Student: The target is a DUF4833 domain-containing protein from an unclassified Parabacteroides: MIKNKISFRPFLSRQRLFVWLLSVLVFLPLNLKGQDNFYPTDNRLFHIERSKNKNLVCYDVRLTDGKFDTKNPLEVYWIDREKTPGKRKGLTAIQRRMAYGYKLITSDNESAEVTLTAYPGRVLTIRKEHDQYVCLIQINNRQAILQSLYVQANPNNSLQVEYVELHGKDRETGEQLTERVATND

The starting design is a 64-residue minibinder: MSKEEMTELVISLMKILMNDKNLSKEDRKEIEDRIMELLKKIADMEDDEDEDQVFDVSDFAYIQ

Structure prediction before any mutation:
Amino acid sequence: MIKNKISFRPFLSRQRLFVWLLSVLVFLPLNLKGQDNFYPTDNRLFHIERSKNKNLVCYDVRLTDGKFDTKNPLEVYWIDREKTPGKRKGLTAIQRRMAYGYKLITSDNESAEVTLTAYPGRVLTIRKEHDQYVCLIQINNRQAILQSLYVQANPNNSLQVEYVELHGKDRETGEQLTERVATND
Amino acid sequence: MSKEEMTELVISLMKILMNDKNLSKEDRKEIEDRIMELLKKIADMEDDEDEDQVFDVSDFAYIQ
């Protein structure tokens, strides 16, 4: 017969828990997070943010031996921002084929036109401008340097997109452009 | 079932969800549950994956 009883009740009082919660709340706004994503690399073109979690899908220009890769112009990968912040992860075959992959339309030695598998309605042009690769797209019927997409999933059907929000800069003026494209359901 | 076969099955099931407007709520849930089960099995077979979890189905949402 077991004779040793050990009490495991924690020393928790509502006053101590309340003070702890207040202390956390006071310190939360110490720094404004103007950019809580990763810093761009020299090769970063744009990224996709999504409503479901903080992880990013990143699109870099692919350079092979220092030269534009005309057959595979994009490198696409996750940046984990939840479990292992900053860790790069590959796409699964399903993610590549059904969501975040791309279709090459045309290319030459220093440019390519692609469409995103999950968003084929807008052509993306990868090309070099002023010694840096950029991705060009139409935003509000203006040619823009693409910065990011935000994908809002439909809360009633997780396989459907409610809207996509395009963020970029007007190529000529540098004006920040935003366009929301809603799906029709 | 091989990883390739499971991959093709997931793709086929996702296309059914996206294209068939006549699915009942129960049939839709059954298909979604099957997709999530297959995705977990596929994830467990990936050599380069650090995660043991099935990723969120919304990661496959089709942008029009």

How does it sit?

Tutor: Every structure and binding outcome here is a prediction drawn from modeled complexes, not a measurement. The binder's first helix lays Thr7, Val10, Ile11 and Met14 against a target helix carrying Ile94, Arg97 and Met98. Its tail loop runs across the target, with Phe60 on target Ile94 and Gln95, Asp59 salt-bridged to target Arg50, and Ile63 hydrogen-bonded backbone to backbone with target Ala118.

Student: What happens with Glu8 to Tyr and Asp50 to Glu?

Tutor: No real change is predicted, so the start remains the working design. Helical Glu8 had a salt bridge to target Arg97, which uncharged tyrosine only grazes. Binder loop position 50 contributes little contact either way.

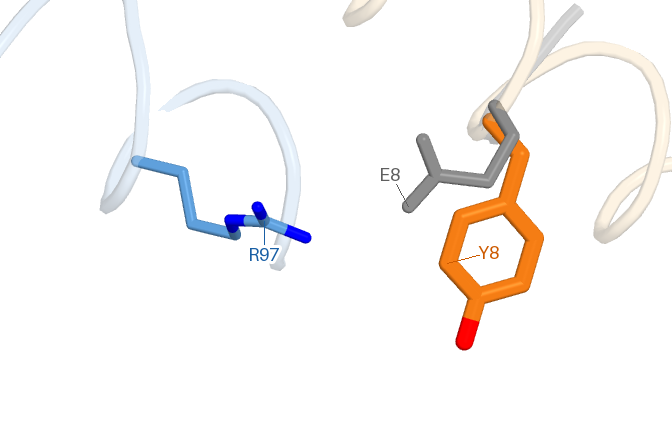
Glu8 to Tyr beside target Arg97, with the old side chain gray, the new one orange and target residues blue. Here and below, any dashes link polar atoms that lie close in one sampled model; the text follows the consensus of the predictions, so the two can differ.

Student: And Glu8 to Tyr alone?

Tutor: Again the prediction is level. The bridge to target Arg97 goes, and the binder resettles with new backbone hydrogen bonds to target Lys83 and Lys89. The bridge seems dispensable, or those bonds compensate.

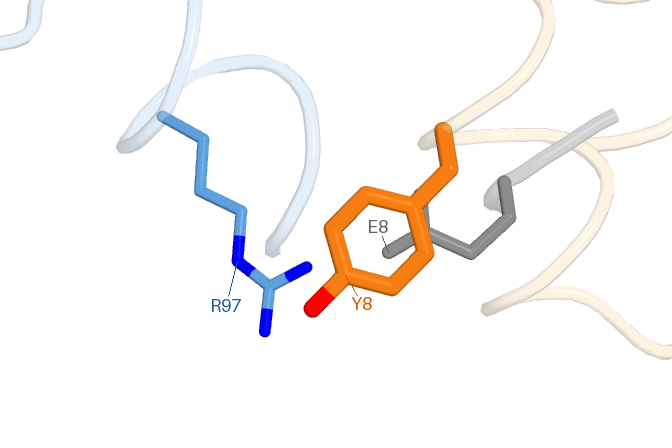
Glu8 to Tyr near target Arg97.

Student: What about Glu32 to Tyr, Gln53 to Trp and Phe60 to Gln?

Tutor: This mutant is predicted to be about even and is set aside. Tyr32, in the second helix, meets target Leu159, and the previously unengaged loop position 53 now lies against target Trp78 and Lys89. Position 60 trades target Ile94 and Gln95 for Met98, Leu159 and the Ala99 backbone. Added and lost contacts may cancel.

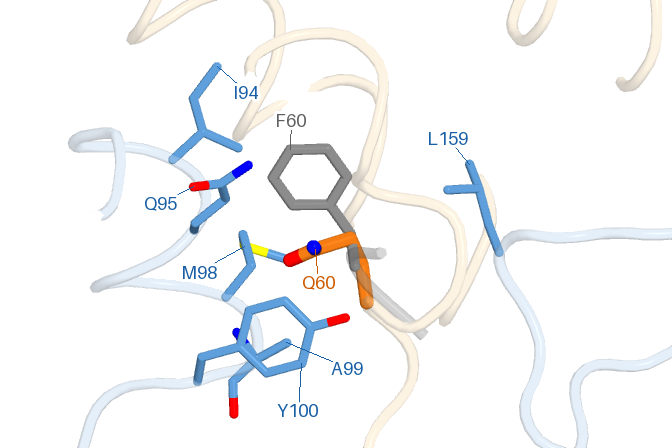
Phe60 to Gln among target Ile94, Gln95, Met98, Ala99 and Leu159.

Student: Thr7 to Ser, Val54 to Ile and Ile63 to Val?

Tutor: A predicted gain, and all three enter the working design. Ser7 largely lets go of target Ile94, while the longer Ile54 reaches target Glu82. Val63 keeps the bond to target Ala118 and adds target Val161 and Thr183 to its neighbors Tyr119 and Val164. The smaller branch may nestle better, but no swap is isolated.

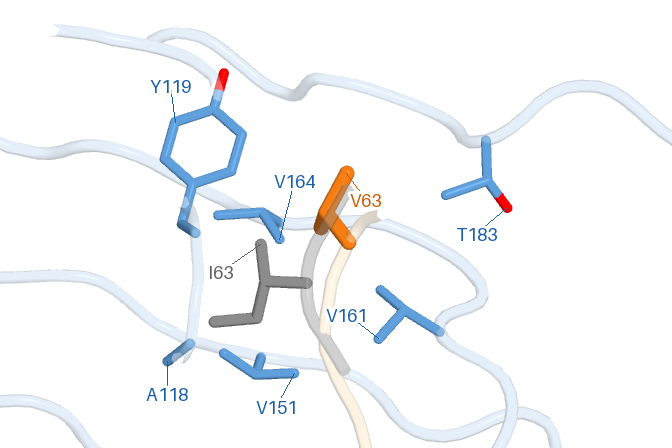
Ile63 to Val among target Ala118, Tyr119, Val161, Val164 and Thr183.

Student: How does Ser58 to Glu fare?

Tutor: It brings a large predicted gain and is carried forward. Serine, in the tail, bonded through its backbone to target Arg50 and touched target Ser158. Glutamate keeps that bond and hydrogen-bonds to target Ser51 and the backbone of Ser51, Lys52 and Asn53. Its carboxylate probably has the reach and charge to gather that loop's hydrogen-bond donors.

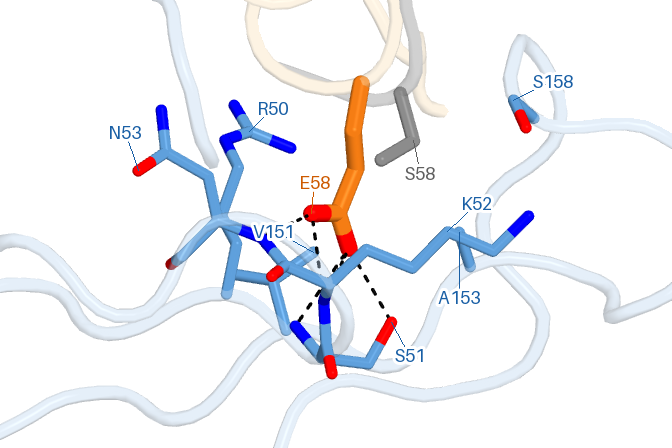
Ser58 to Glu beside target Arg50, Ser51, Lys52 and Asn53.

Student: Next, Gln53 to Asn, Glu58 to Tyr and Gln64 to Ile?

Tutor: The predicted loss is large, so the working design stands. The binder moves, and Tyr58 abandons the target's Ser51 loop, a plausible cause. Binder position 53 goes from target Gly90 and Thr92 to Trp78 and Gln95, while the terminal residue stays marginal.

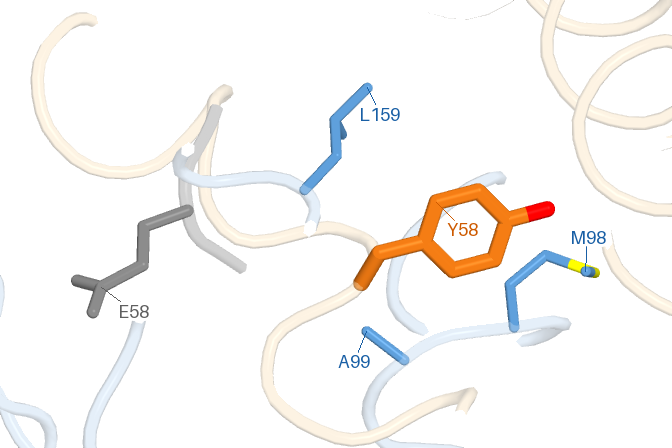
Glu58 to Tyr near target Met98, Ala99 and Leu159, with the old binder overlaid on the new pose.

Student: Ile11 to Tyr, Phe55 to Asn and Glu58 to Val?

Tutor: Together they give a large predicted loss. Tyr11 retains the helix contacts with target Arg97 and Met98, but the binder repositions. Its small, polar Asn55 gives up the ring's hold on target Thr92, Ile94 and Gln95, and Val58, lacking a hydrogen-bonding side chain, ends up at target Leu159. Either tail swap could be responsible.

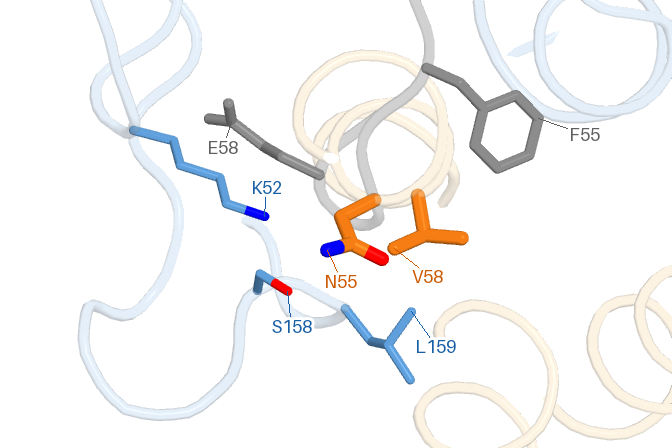
Glu58 to Val and Phe55 to Asn near target Lys52, Ser158 and Leu159, with the old binder overlaid on the new pose.

Student: Glu51 to Asp with Asp59 to Trp?

Tutor: That pair is a predicted loss. Binder loop position 51 drops its backbone bond to target Lys83. Asp59 had hydrogen-bonded to target Asn53, Gln95 and Tyr100; tryptophan, perhaps too bulky there, lands on target Ala99 and Ala118 in an altered pose.

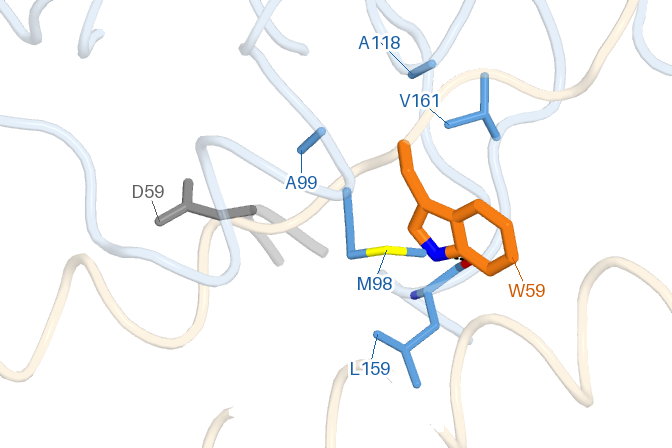
Asp59 to Trp near target Ala99 and Ala118, with the old binder overlaid on the new pose.

Student: What of Glu8 to Gln, Asp59 to Asn and Phe60 to Tyr?

Tutor: Conservative as they look, a large loss is predicted. Gln8 reduces the salt bridge with target Arg97 to a hydrogen bond. Asn59 keeps its bond to target Tyr100 but loses the others. Tyr60 no longer touches target Met98 and Ala99, perhaps because its hydroxyl suits that nonpolar patch poorly. The blame cannot be divided.

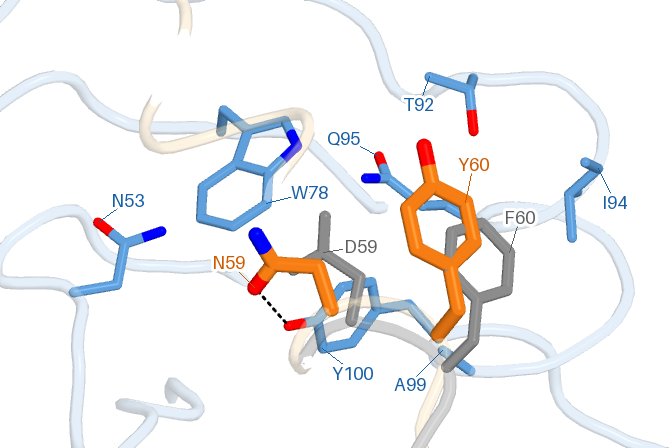
Asp59 to Asn and Phe60 to Tyr among target Trp78, Ile94, Gln95 and Tyr100.

Student: Met18 to Arg and Gln64 to Asn?

Tutor: These yield a predicted gain, and both join the working design. Met18, on the first helix, only brushed target Met98; arginine, a long donor, hydrogen-bonds to its backbone. Asn64 loses a faint touch on the target's last residues, while binder Tyr62 and Val63 engage target Ala118. Either swap might be helping.

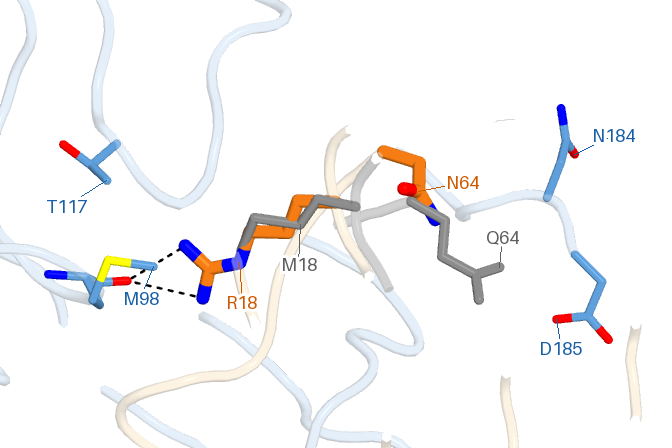
Met18 to Arg and Gln64 to Asn, with target Met98, Thr117, Asn184 and Asp185.

Student: Glu32 to Trp?

Tutor: Alone, it causes a large predicted loss. Glu32 now hydrogen-bonds to target Asn157 and Gln160. Tryptophan keeps only the contact with target Leu159, and binder Val63 loses its bond to target Ala118. Those polar links likely matter; the earlier Tyr32 came with other swaps, in a design where Glu32 had not formed them.

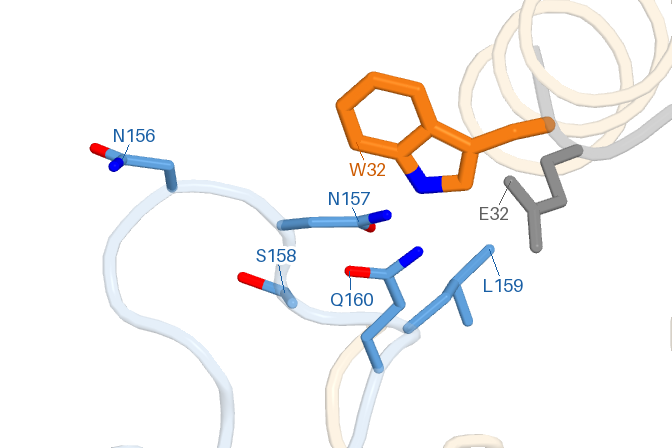
Glu32 to Trp beside target Asn157, Leu159 and Gln160.

Student: Asp59 to Val?

Tutor: The prediction hardly moves, and aspartate stays. Valine gives up target Trp78, Gln95 and Tyr100, and the binder rearranges, with its first helix making new contacts at target Ile94 and Met98. The contacts don't readily explain the tie, but aspartate appears not to be essential.

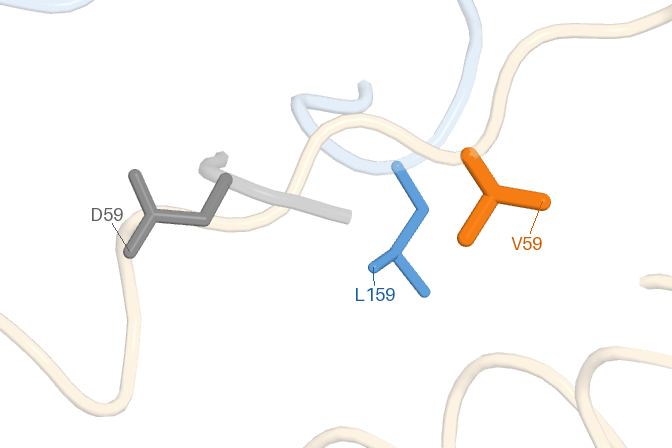
Asp59 to Val near target Leu159, with the old binder overlaid on the new pose.

Student: Met14 to Trp, Lys15 to Ser and Asp59 to Gly?

Tutor: The result is a predicted loss. On the first helix, Trp14 spreads from target Met98 to Ile94 and Leu159, and Ser15 removes a positive charge near target Arg97. Both sound helpful, but Gly59 loses aspartate's contacts and the binder slides. Since valine was tolerated there, glycine's flexibility or the helix swaps may be at fault.

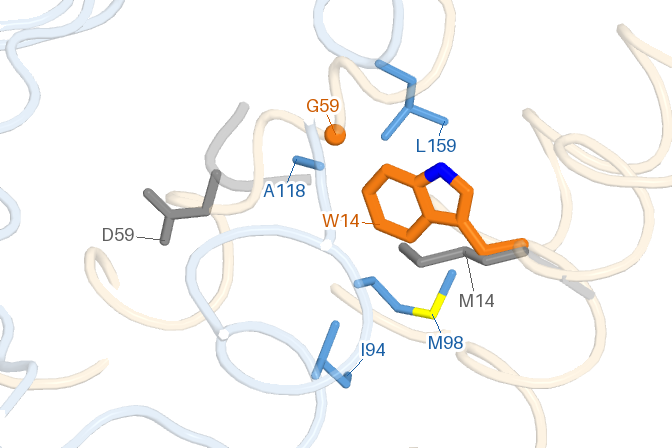
Asp59 to Gly and Met14 to Trp near target Ile94, Met98, Ala118 and Leu159, with the old binder overlaid on the new pose.

Student: Met14 to Leu, Asp56 to Leu and Tyr62 to Val?

Tutor: Here the predicted loss is large. Leu14 still touches target Met98, and binder loop position 56 had little contact to lose. Val62 keeps target Pro120 but loses tyrosine's contact with target Ala118 and its backbone bond to target Leu159, making it the likeliest suspect.

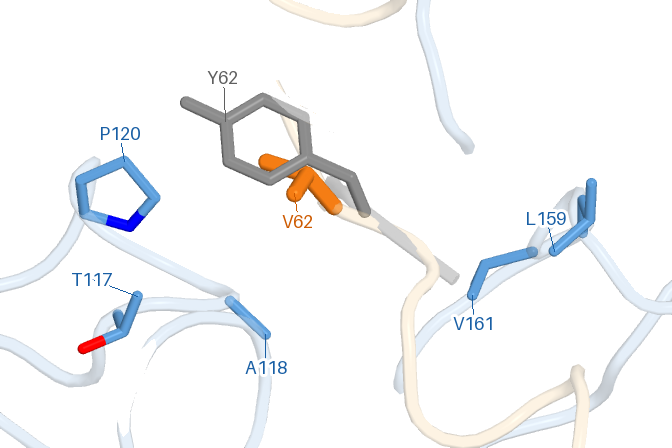
Tyr62 to Val beside target Ala118, Pro120 and Leu159.

Student: Glu46 to Pro and Glu58 to Ala?

Tutor: A large loss is predicted for this mutant. Glu46 only skimmed target Thr92, and proline makes no lasting contact, though it could distort the second helix. Ala58 forfeits the bonds to target Arg50 and Ser51, consistent with the other replacements of that glutamate.

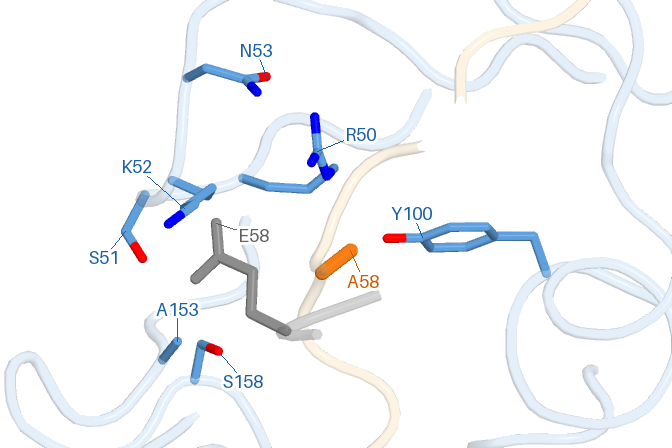
Glu58 to Ala beside target Arg50, Ser51 and Ser158.

Student: Ile54 to His?

Tutor: It is predicted to be a draw, so isoleucine stays. By now Ile54, in the tail, rests against target Asn55, Trp78, Asp80 and Lys89. Histidine keeps the contact with target Trp78 and the backbone bond to target Gln95, and hydrogen-bonds to target Asn55 and Asp80. This mixed surface seems to accept either chemistry.

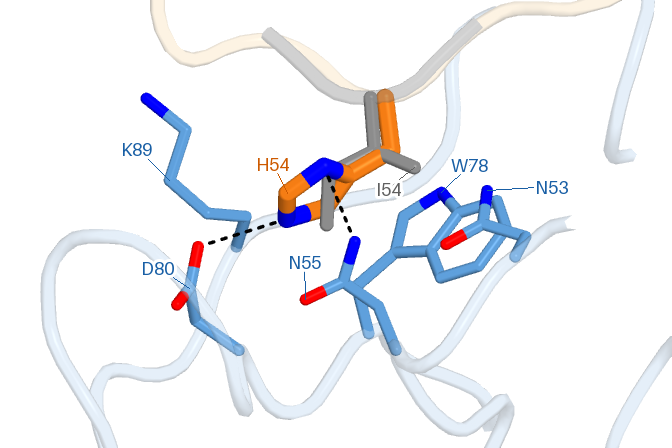
Ile54 to His among target Asn55, Trp78, Asp80 and Lys89.

Student: Which design is best overall?

Tutor: The one carrying Ser7, Arg18, Ile54, Glu58, Val63 and Asn64, a large predicted gain over the start with a confidently modeled interface: MSKEEMSELVISLMKILRNDKNLSKEDRKEIEDRIMELLKKIADMEDDEDEDQIFDVEDFAYVN

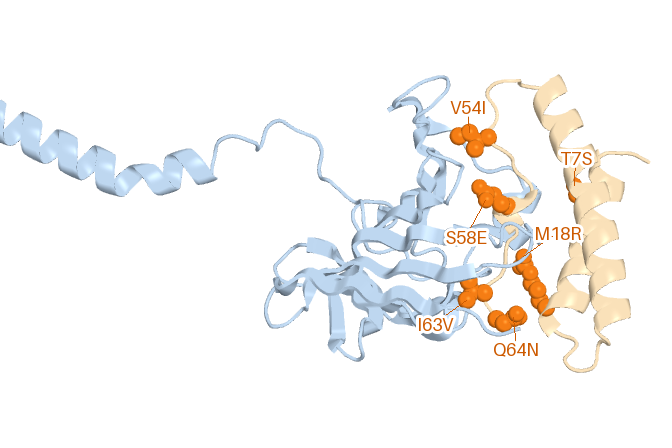
The final complex, with the target pale blue, the binder pale orange and side chains that differ from the start as orange spheres.

Student: So what does this target want from a binder?

Tutor: The predictions favor glutamate at binder position 58, hydrogen-bonding into the target's Ser51 loop, and at 32, reaching target Asn157 and Gln160. Single swaps support both. With less certainty, they favor aromatic rings at binder 55 and 60 against the target's Ile94 helix, tyrosine at 62 by target Ala118 and Pro120, valine at 63 by target Tyr119 and Val164, and arginine at 18 for the backbone of target Met98. Nonpolar binder Val10, Ile11 and Met14 complete the contact with the target helix.

Binder positions 8, 54 and 59 tolerate some change, although tryptophan, asparagine and glycine at 59 all appeared in predicted losses. The predictions argue against replacing Glu58 or the hydrogen-bonded Glu32 with hydrophobic residues, or stripping the tail of its rings.